Target, a pyridoxamine 5'-phosphate oxidase-like domain-containing protein from Fusobacterium: MDLLKEFHKIMEEQSDIALATSVNDIPNVRIVSFYFCSDENILYFGTFKDEVKTKEFEKNNKVSFTTIPKESEEFARTNCGIVKKSNLPMSDFKQVICEKVPGYKEIIDNFEEKLVLYEISFKEVAITINYDEYKIVL

Starting design, an 86-residue minibinder: DEEIERLFKSLVKDLKKIMAFREEIREEEERRSSSGRSRDDEDREVLSKAIRQLEEKLEELQKKFGDSPSRSIRRFVRLFVRMLWG

This is the structural model for those sequences.
């Protein structure tokens, strides 16, 4: 089994993560839609500016996530994510997110000035396939 | 076609009003250090009612134009609401 290929397949096929933050030992979590670049092993997501989560990122850039499977029981999770604002142009994000996430084209077309992009890097990830867990060092 | 586009533009205007009102609520909360709970509860109820009325518009779109156009618009609205509250 090629674990890296299986990880990339999960990240290509799934579109949402539950993204966890913590500030002063108080955790918070929400769902964000994402694009994953397999060449970089970087996860990109957009959010509205000046939200609770963006302020949380500024105070503590350490995050955890799990992907949210739609029809499979396969998922990827990590507890060592580092989140930062992304320099990826919105036009580049639009090209990759709109086919992956229905409705995102309309979000960007109508609210682009209200959006900010973030990226998450992580040194390892755990994937679950066929009820077994595998760790991958990136 | 022309009617779908008019309804879509009307929906976008509603979403922009909802976002602008939420921004007002958030800015007010940041300015207040003391309890603004009664005003916050009323503001949140107004916002919640506006979001629920979006569902009524989505139902009207489905009834009038069938599943395909309404599904696309519904996905947009649902994503907006998730991003607004997430």
């Amino acid at each position: 089994m090629d674990l890296l290929k299986e990880f990339h397949k999960i990240m290509e096929e799934q579109s949402d993560i539950a993204l966890a933050t913590s500030v002063n030992d108080i955790p918070n979590v929400r769902i964000v839609s994402f694009y994953f670049c397999s060449d970089e092993n970087i996860l990109y997501f957009g959010t509205f500016k000046d939200e609770v989560k963006t302020k949380e990122f500024e105070k503590n850039n350490k995050v955890s996530f799990t992907t949210i499977p739609k029809e499979s029981e396969e998922f990827a999770r990590t507890n060592c994510g580092i989140v930062k604002k992304s320099n990826l142009p919105m036009s580049d994000f639009k090209q990759v997110i709109c086919e992956k996430v229905p409705g995102y084209k309309e979000i960007i077309d109508n609210f682009e000035e209200k959006l900010v992009l973030y990226e998450i890097s992580f040194k390892e990830v755990a994937i679950t396939i066929n009820y077994d867990e595998y760790k991958i060092v990136l | 076609d022309e009617e779908i586009e008019r309804l879509f533009k009307s929906l976008v205007k509603d979403l922009k009003k909802i976002m602008a009102f939420r921004e007002e609520i958030r800015e007010e909360e940041e300015r207040r250090s003391s309890s603004g709970r009664s005003r916050d509860d009323e503001d949140r109820e107004v916002l919640s009612k506006a979001i629920r009325q979006l569902e009524e518009k989505l139902e009207e779109l489905q009834k009038k134009f069938g599943d395909s156009p309404s599904r696309s618009i519904r996905r947009f609205v649902r994503l907006f609401v998730r991003m607004l509250w997430g």

The site on the target combines strand residues, including Asp16, Ile31 and Phe48, with helical residues, including Tyr104, Ile107 and Phe111. Charged side chains such as Glu51, Lys55 and Lys114 also line it. The binder meets this surface with its first and third helices and its C-terminal residue.

Every structure here is computed, and every verdict on binding is drawn from those models without measurement. Each variant is built on the incumbent, the best design so far, and compared with it.

## Phe76Trp + Arg82Tyr

Problem: The binder's Phe76 rests on the target's Glu106, Ile107 and Phe111. Arg82 forms a salt bridge with the target's Asp16, touches Ile31 and hydrogen-bonds to Ser33. What does Phe76Trp + Arg82Tyr do?

Solution: Predicted affinity falls sharply. Trp76 contacts the target's Gly103 and Glu106 but leaves Ile107 and Phe111, while Tyr82 keeps only Ile31. The larger indole may not fit the hydrophobic seat, though either mutation could be responsible.

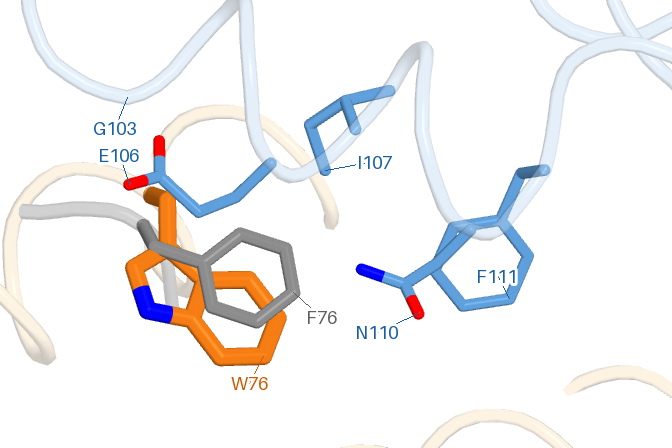
Phe76Trp near the target's Glu106, Ile107 and Phe111, with the old side chain gray, the new one orange and target residues blue. These views use one predicted model apiece and draw its polar contacts as dashes; some don't hold up in repeat predictions, and the text doesn't count them.

## Arg75Lys + Arg82His

Problem: Arg75 lies against the target's Pro102, and Arg82 engages Asp16, Ile31 and Ser33. How does Arg75Lys + Arg82His compare?

Solution: The score is about level, and the incumbent stays. Lys75 still meets the target's Pro102, while His82 retains only Ile31. This suggests that the salt bridge to Asp16 adds little.

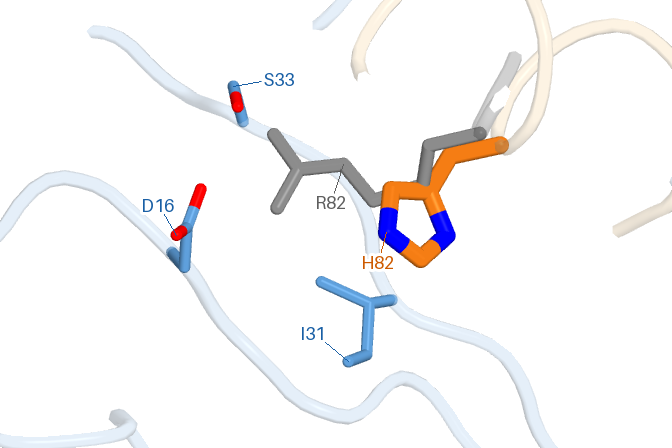
Arg82His beside the target's Asp16, Ile31 and Ser33.

## Ile4Leu + Phe8Tyr

Problem: In the first helix, Ile4 has no lasting contact with the target, and Phe8 leans on its Glu106. What follows from Ile4Leu + Phe8Tyr?

Solution: The pair is predicted to stabilize the complex, and this variant becomes the incumbent. Tyr8 keeps the contact with the target's Glu106 and adds a hydrogen bond to Asn110, while Leu4 stays out of the interface. The new hydroxyl at this polar edge is the likely cause, though it is not tested alone.

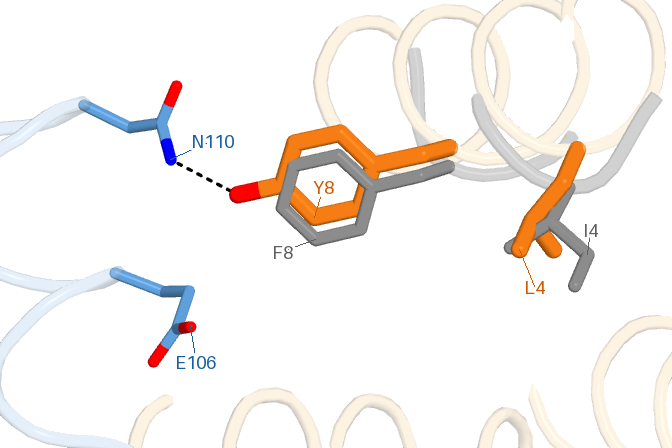
Phe8Tyr and Ile4Leu, shown with the target's Glu106 and Asn110.

## Lys9Arg + Arg82Gln

Problem: Lys9 makes no consistent contact, while Arg82 pairs with the target's Asp16 and touches Ile31. Does Lys9Arg + Arg82Gln matter?

Solution: Predicted affinity hardly moves, so neither mutation is kept. Arg9 finds no steady partner, and Gln82 holds the target's Ile31 without the salt bridge. That charge pair again looks dispensable, perhaps because water competes for it.

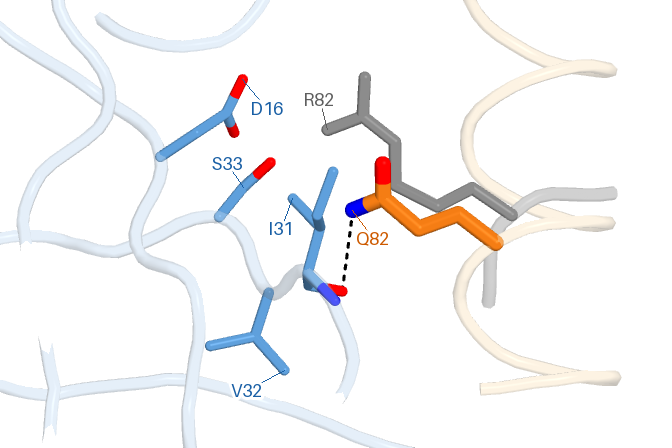
Arg82Gln with the target's Asp16, Ile31 and Ser33.

## Phe76Met + Gly86Lys

Problem: Phe76 covers the target's Glu106, Ile107 and Phe111, and the backbone of the terminal Gly86 hydrogen-bonds to its Lys53. What is the effect of Phe76Met + Gly86Lys?

Solution: This variant is inferior by the score. Met76 no longer reaches the target's Phe111. Lys86 touches Val52 and makes a backbone hydrogen bond to the target's Arg30, while other binder backbone groups take up Lys53. Losing ring-to-ring packing is a plausible cost, although the altered terminus may contribute.

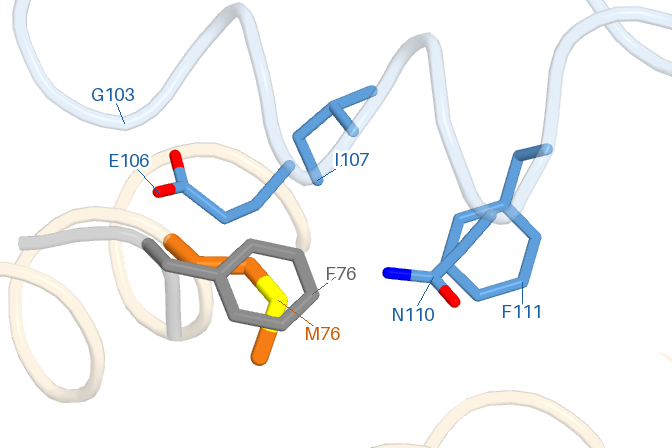
Phe76Met against the target's Glu106, Ile107 and Phe111.

## Leu79Ser + Arg82Lys

Problem: Leu79 nestles among the target's Gly103, Tyr104 and Ile107, one turn from Arg82 and its partners Asp16 and Ile31. How does Leu79Ser + Arg82Lys fare?

Solution: It is predicted to destabilize the complex. Ser79 hydrogen-bonds to the backbone of the target's Pro102 and touches Ile107, but loses Gly103 and Tyr104. Lys82 keeps the salt bridge and bonds to Ser33. Since position 82 has tolerated greater changes, lost hydrophobic bulk at 79 is the likelier explanation.

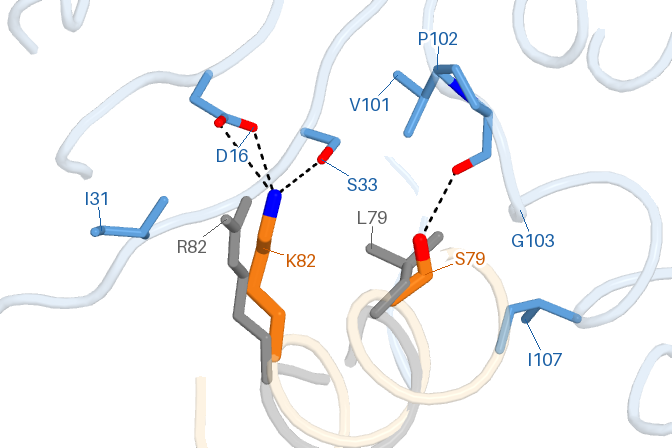
Leu79Ser and Arg82Lys among the target's Asp16, Ser33, Pro102 and Ile107.

## Met19Val + Leu84Ala

Problem: Met19, in the first helix, spans the target's Phe48, Phe111 and Lys114. Leu84, in the third, only grazes Phe48 and Glu51. What comes of Met19Val + Leu84Ala?

Solution: Predicted affinity falls. Val19 meets both target phenylalanines but not Lys114, and Ala84 contacts Phe48. Valine may be too short here, and its branch at the beta carbon suits a helix poorly, but Ala84 could share the blame.

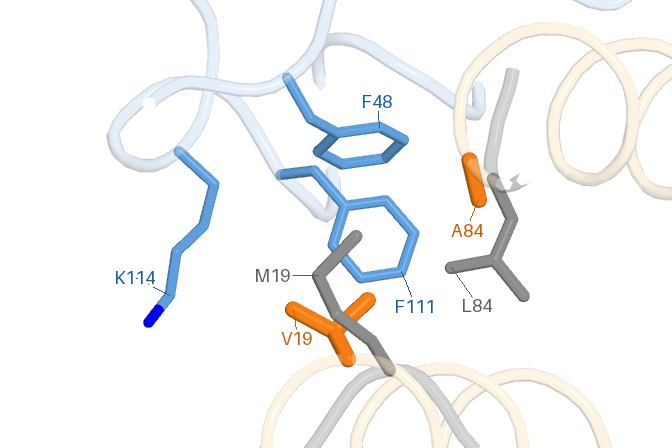
Met19Val and Leu84Ala with the target's Phe48, Phe111 and Lys114.

## Phe80Ile + Leu84Ile

Problem: Phe80 sits against the target's Phe48, Ile107 and Phe111, with Leu84 at the fringe of Phe48 and Glu51. Where does Phe80Ile + Leu84Ile land?

Solution: It is far inferior by the score. Ile80 retains the same partners and Ile84 touches the target's Phe48, so their contacts alone do not explain the drop. Elsewhere, the binder's Glu23 loses its salt bridge to Lys114, and its Arg26 nears the like-charged Lys55. Isoleucine may fill the aromatic cluster less well than a flat ring.

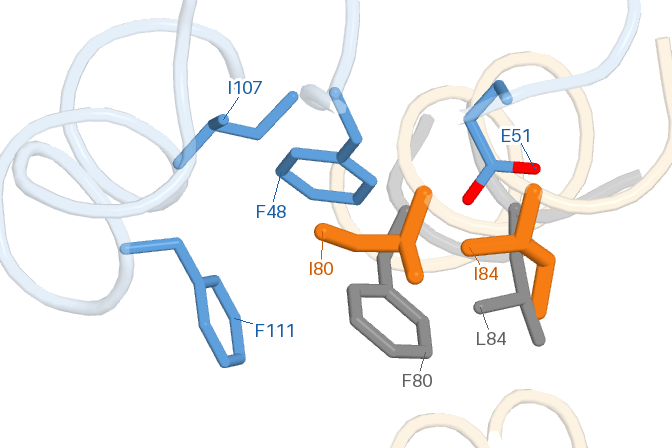
Phe80Ile and Leu84Ile facing the target's Phe48, Ile107 and Phe111.

## Glu23Ile + Leu79Ile

Problem: Glu23 forms a salt bridge with the target's Lys114, and Leu79 contacts Gly103, Tyr104 and Ile107. What happens with Glu23Ile + Leu79Ile?

Solution: The complex is predicted to be about as stable as before, and the incumbent stands. Ile23 has no steady target partner, while Ile79 preserves leucine's contacts. Apparently this salt bridge is also expendable, and position 79 accepts a hydrophobe of equal size.

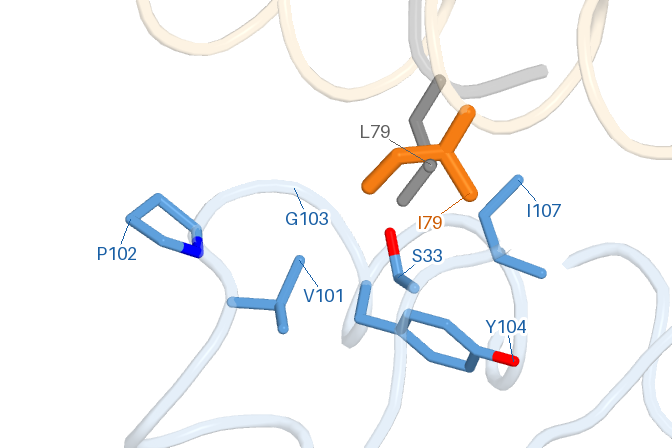
Leu79Ile beside the target's Gly103, Tyr104 and Ile107.

## Leu79Val + Gly86Ile

Problem: Leu79 meets the target's Gly103, Tyr104 and Ile107, and Gly86 bonds through its backbone to Lys53. How does the complex respond to Leu79Val + Gly86Ile?

Solution: Predicted affinity drops steeply. Val79 keeps the same neighbors, but Ile86 merely brushes the target's Asn28, Arg30, Val52 and Lys53. Valine may underfill its site, or the terminus may need glycine's flexibility. Since Ile79 is tolerated, beta branching at 79 is unlikely to be the whole cause.

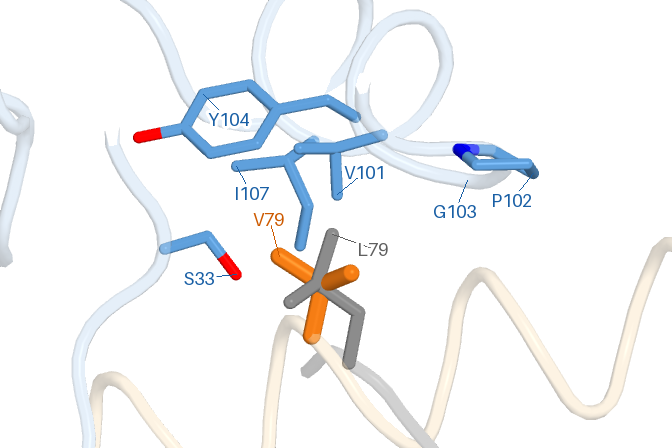
Leu79Val with the target's Gly103, Tyr104 and Ile107.

## Met19Ile + Phe76Lys

Problem: Met19 touches the target's Phe48, Phe111 and Lys114, and Phe76 touches Glu106, Ile107 and Phe111. What should we expect of Met19Ile + Phe76Lys?

Solution: The pair is predicted to destabilize the complex severely. The binder cannot be placed reliably, so no new contacts can be read. A charge on the hydrophobic patch is a likely liability, and beta branching at 19 may add to it.

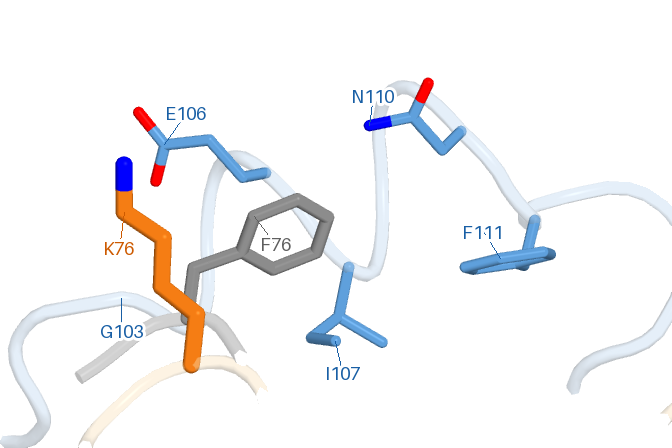
Phe76Lys, drawn with the target's Glu106, Ile107 and Phe111.

## Met19Glu + Phe80Leu

Problem: Met19 and Phe80 share the target's Phe48 and Phe111, with Met19 also reaching Lys114 and Phe80 reaching Ile107. How does Met19Glu + Phe80Leu rank?

Solution: By the score it is greatly inferior. Both new residues keep the old partners, and Glu19 forms a salt bridge with the target's Lys114. However, the binder's Glu23 loses that bridge, and its Phe76 slips off Phe111. Burying a carboxylate beside aromatic rings is probably costly, as may be removing the ring at 80.

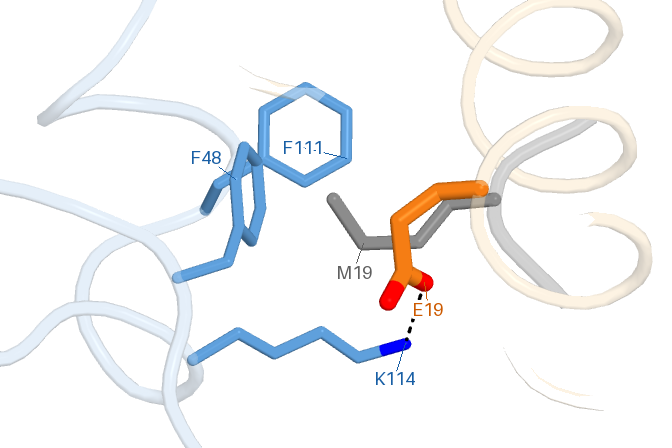
Met19Glu next to the target's Phe48, Phe111 and Lys114.

## Glu30Gln + Phe80Met

Problem: The binder's Glu30 pairs with the target's Lys55, while Phe80 contacts Phe48, Ile107 and Phe111. What does Glu30Gln + Phe80Met bring?

Solution: Predicted affinity declines. Gln30 only skims the target's Lys55, and Met80 loses Ile107. Every replacement of Phe80 has accompanied a loss, which suggests that the ring matters, though the missing salt bridge may also count.

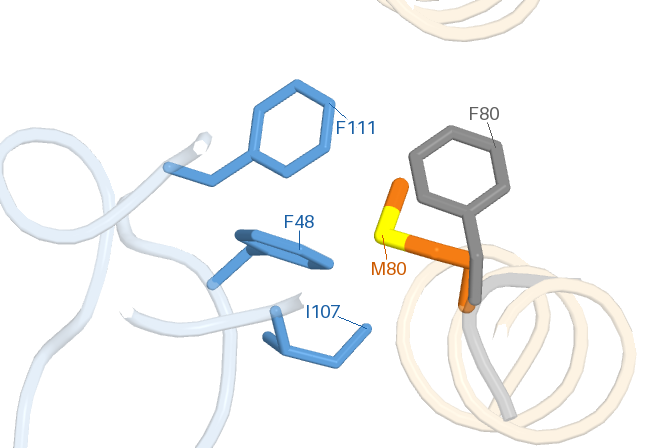
Phe80Met among the target's Phe48, Ile107 and Phe111.

## Phe76Trp + Arg82Tyr with Tyr8

Problem: The incumbent now carries Leu4 and Tyr8. Phe76 still meets the target's Glu106, Ile107 and Phe111, and Arg82 meets Asp16 and Ile31. How does Phe76Trp + Arg82Tyr behave in this setting?

Solution: Once more, strong destabilization is predicted. Trp76 trades the target's Ile107 and Phe111 for Gly103, and Tyr82 keeps only Ile31. Histidine and glutamine give up the same salt bridge without evident harm, so suspicion falls mainly on tryptophan, although tyrosine's bulk is not ruled out.

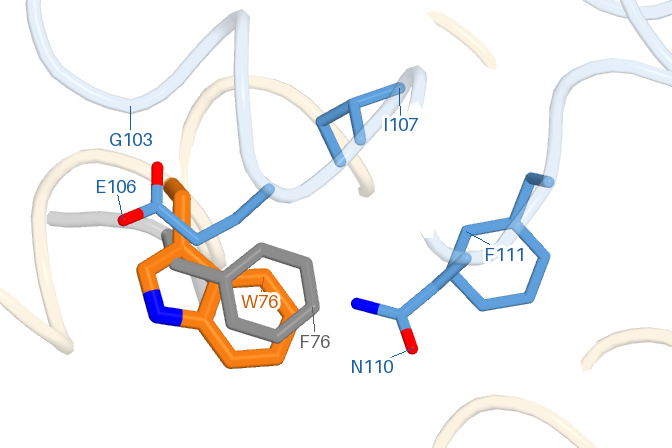
Phe76Trp with the target's Gly103, Glu106, Ile107 and Phe111.

## Met19Leu + Arg26Leu

Problem: Met19 lies across the target's Phe48, Phe111 and Lys114. Arg26 forms a salt bridge with its Glu51 and a hydrogen bond to the Asp50 backbone. What results from Met19Leu + Arg26Leu?

Solution: Predicted affinity rises, and this variant takes over as incumbent. Leu19 keeps methionine's partners, and Leu26 rests against the target's Glu51. The binder's Arg22 also loses its bridge to Glu51, while Gly86 gains a backbone bond to the target's Arg30. Leucine may suit position 19 because it is uncharged, favors helices and reaches farther than valine, but neither mutation can be credited alone.

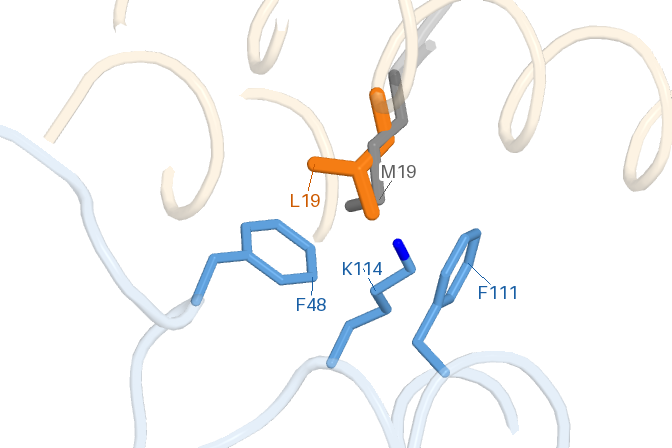
Met19Leu against the target's Phe48, Phe111 and Lys114.

## Glu27Arg + Arg75Ala

Problem: Glu27 has no regular partner on the target, and Arg75 touches its Pro102. Does Glu27Arg + Arg75Ala shift the balance?

Solution: The score is essentially unchanged, and the incumbent remains. Arg27 also stays clear of the target, and Ala75 still meets Pro102. That contact seems to need neither length nor charge.

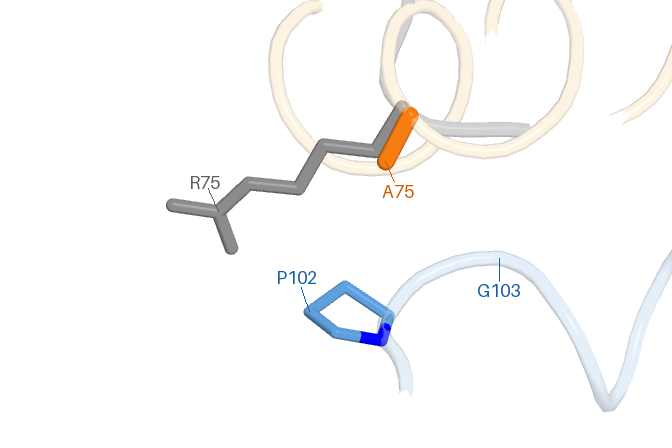
Arg75Ala near the target's Pro102 and Gly103.

## Glu30Arg + Met83Asn

Problem: The binder's Glu30 bridges to the target's Lys55, and Met83 reaches Thr47, Phe48, Tyr104 and Ile107. What is the verdict on Glu30Arg + Met83Asn?

Solution: The mutations are predicted to destabilize the complex. The new Arg30 hydrogen-bonds to the backbone of the target's Asp50 but lies against the like-charged Lys55. Asn83 keeps only Phe48, probably being too short and polar for this pocket. Either change could account for the loss.

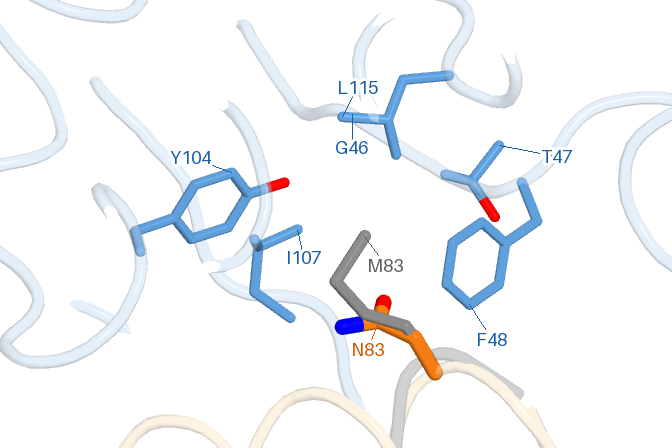
Met83Asn with the target's Thr47, Phe48, Tyr104 and Ile107.

## Leu7Gln + Arg82Gln

Problem: Leu7 makes no persistent target contact, while Arg82 engages the target's Asp16, Ile31 and Ser33. How does Leu7Gln + Arg82Gln turn out?

Solution: Predicted affinity holds roughly steady, and neither mutation is adopted. Gln7 stays off the interface, and Gln82 keeps the target's Ile31 and the hydrogen bond to Ser33. Once again, the charge at 82 appears optional.

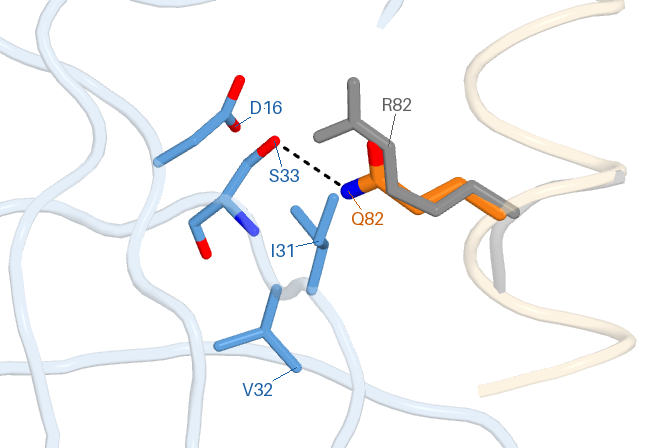
Arg82Gln alongside the target's Asp16, Ile31 and Ser33.

## What the predictions favor

The best design overall carries Ile4Leu + Phe8Tyr + Met19Leu + Arg26Leu. It is superior to the start by the score, and its interface is modelled with confidence.

Final design: DEELERLYKSLVKDLKKILAFREEILEEEERRSSSGRSRDDEDREVLSKAIRQLEEKLEELQKKFGDSPSRSIRRFVRLFVRMLWG

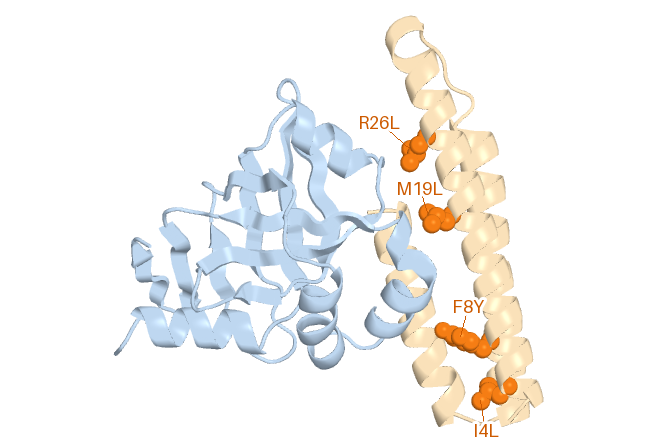
The whole final complex, with the target pale blue, the binder pale orange and side chains that differ from the start as orange spheres.

Because the mutations come in pairs, preferences at single positions are inferences. The predictions favor a hydrophobic center over the target's Phe48, Tyr104, Ile107 and Phe111. On the binder, that means phenylalanine at 76 and 80, leucine at 19, leucine or isoleucine at 79, and methionine at 83.

Around that center, they favor Tyr8 for its hydrogen bond to the target's Asn110, Leu26 beside Glu51, an acid at 30 facing Lys55, and glycine at 86. Positions 23, 75 and 82 tolerate loss of their charge.

The changes to avoid are charged or small polar residues in the center, beta-branched residues at 19, shorter side chains at 79, tryptophan at 76, aliphatic replacements for either phenylalanine, and bulk at the C-terminus.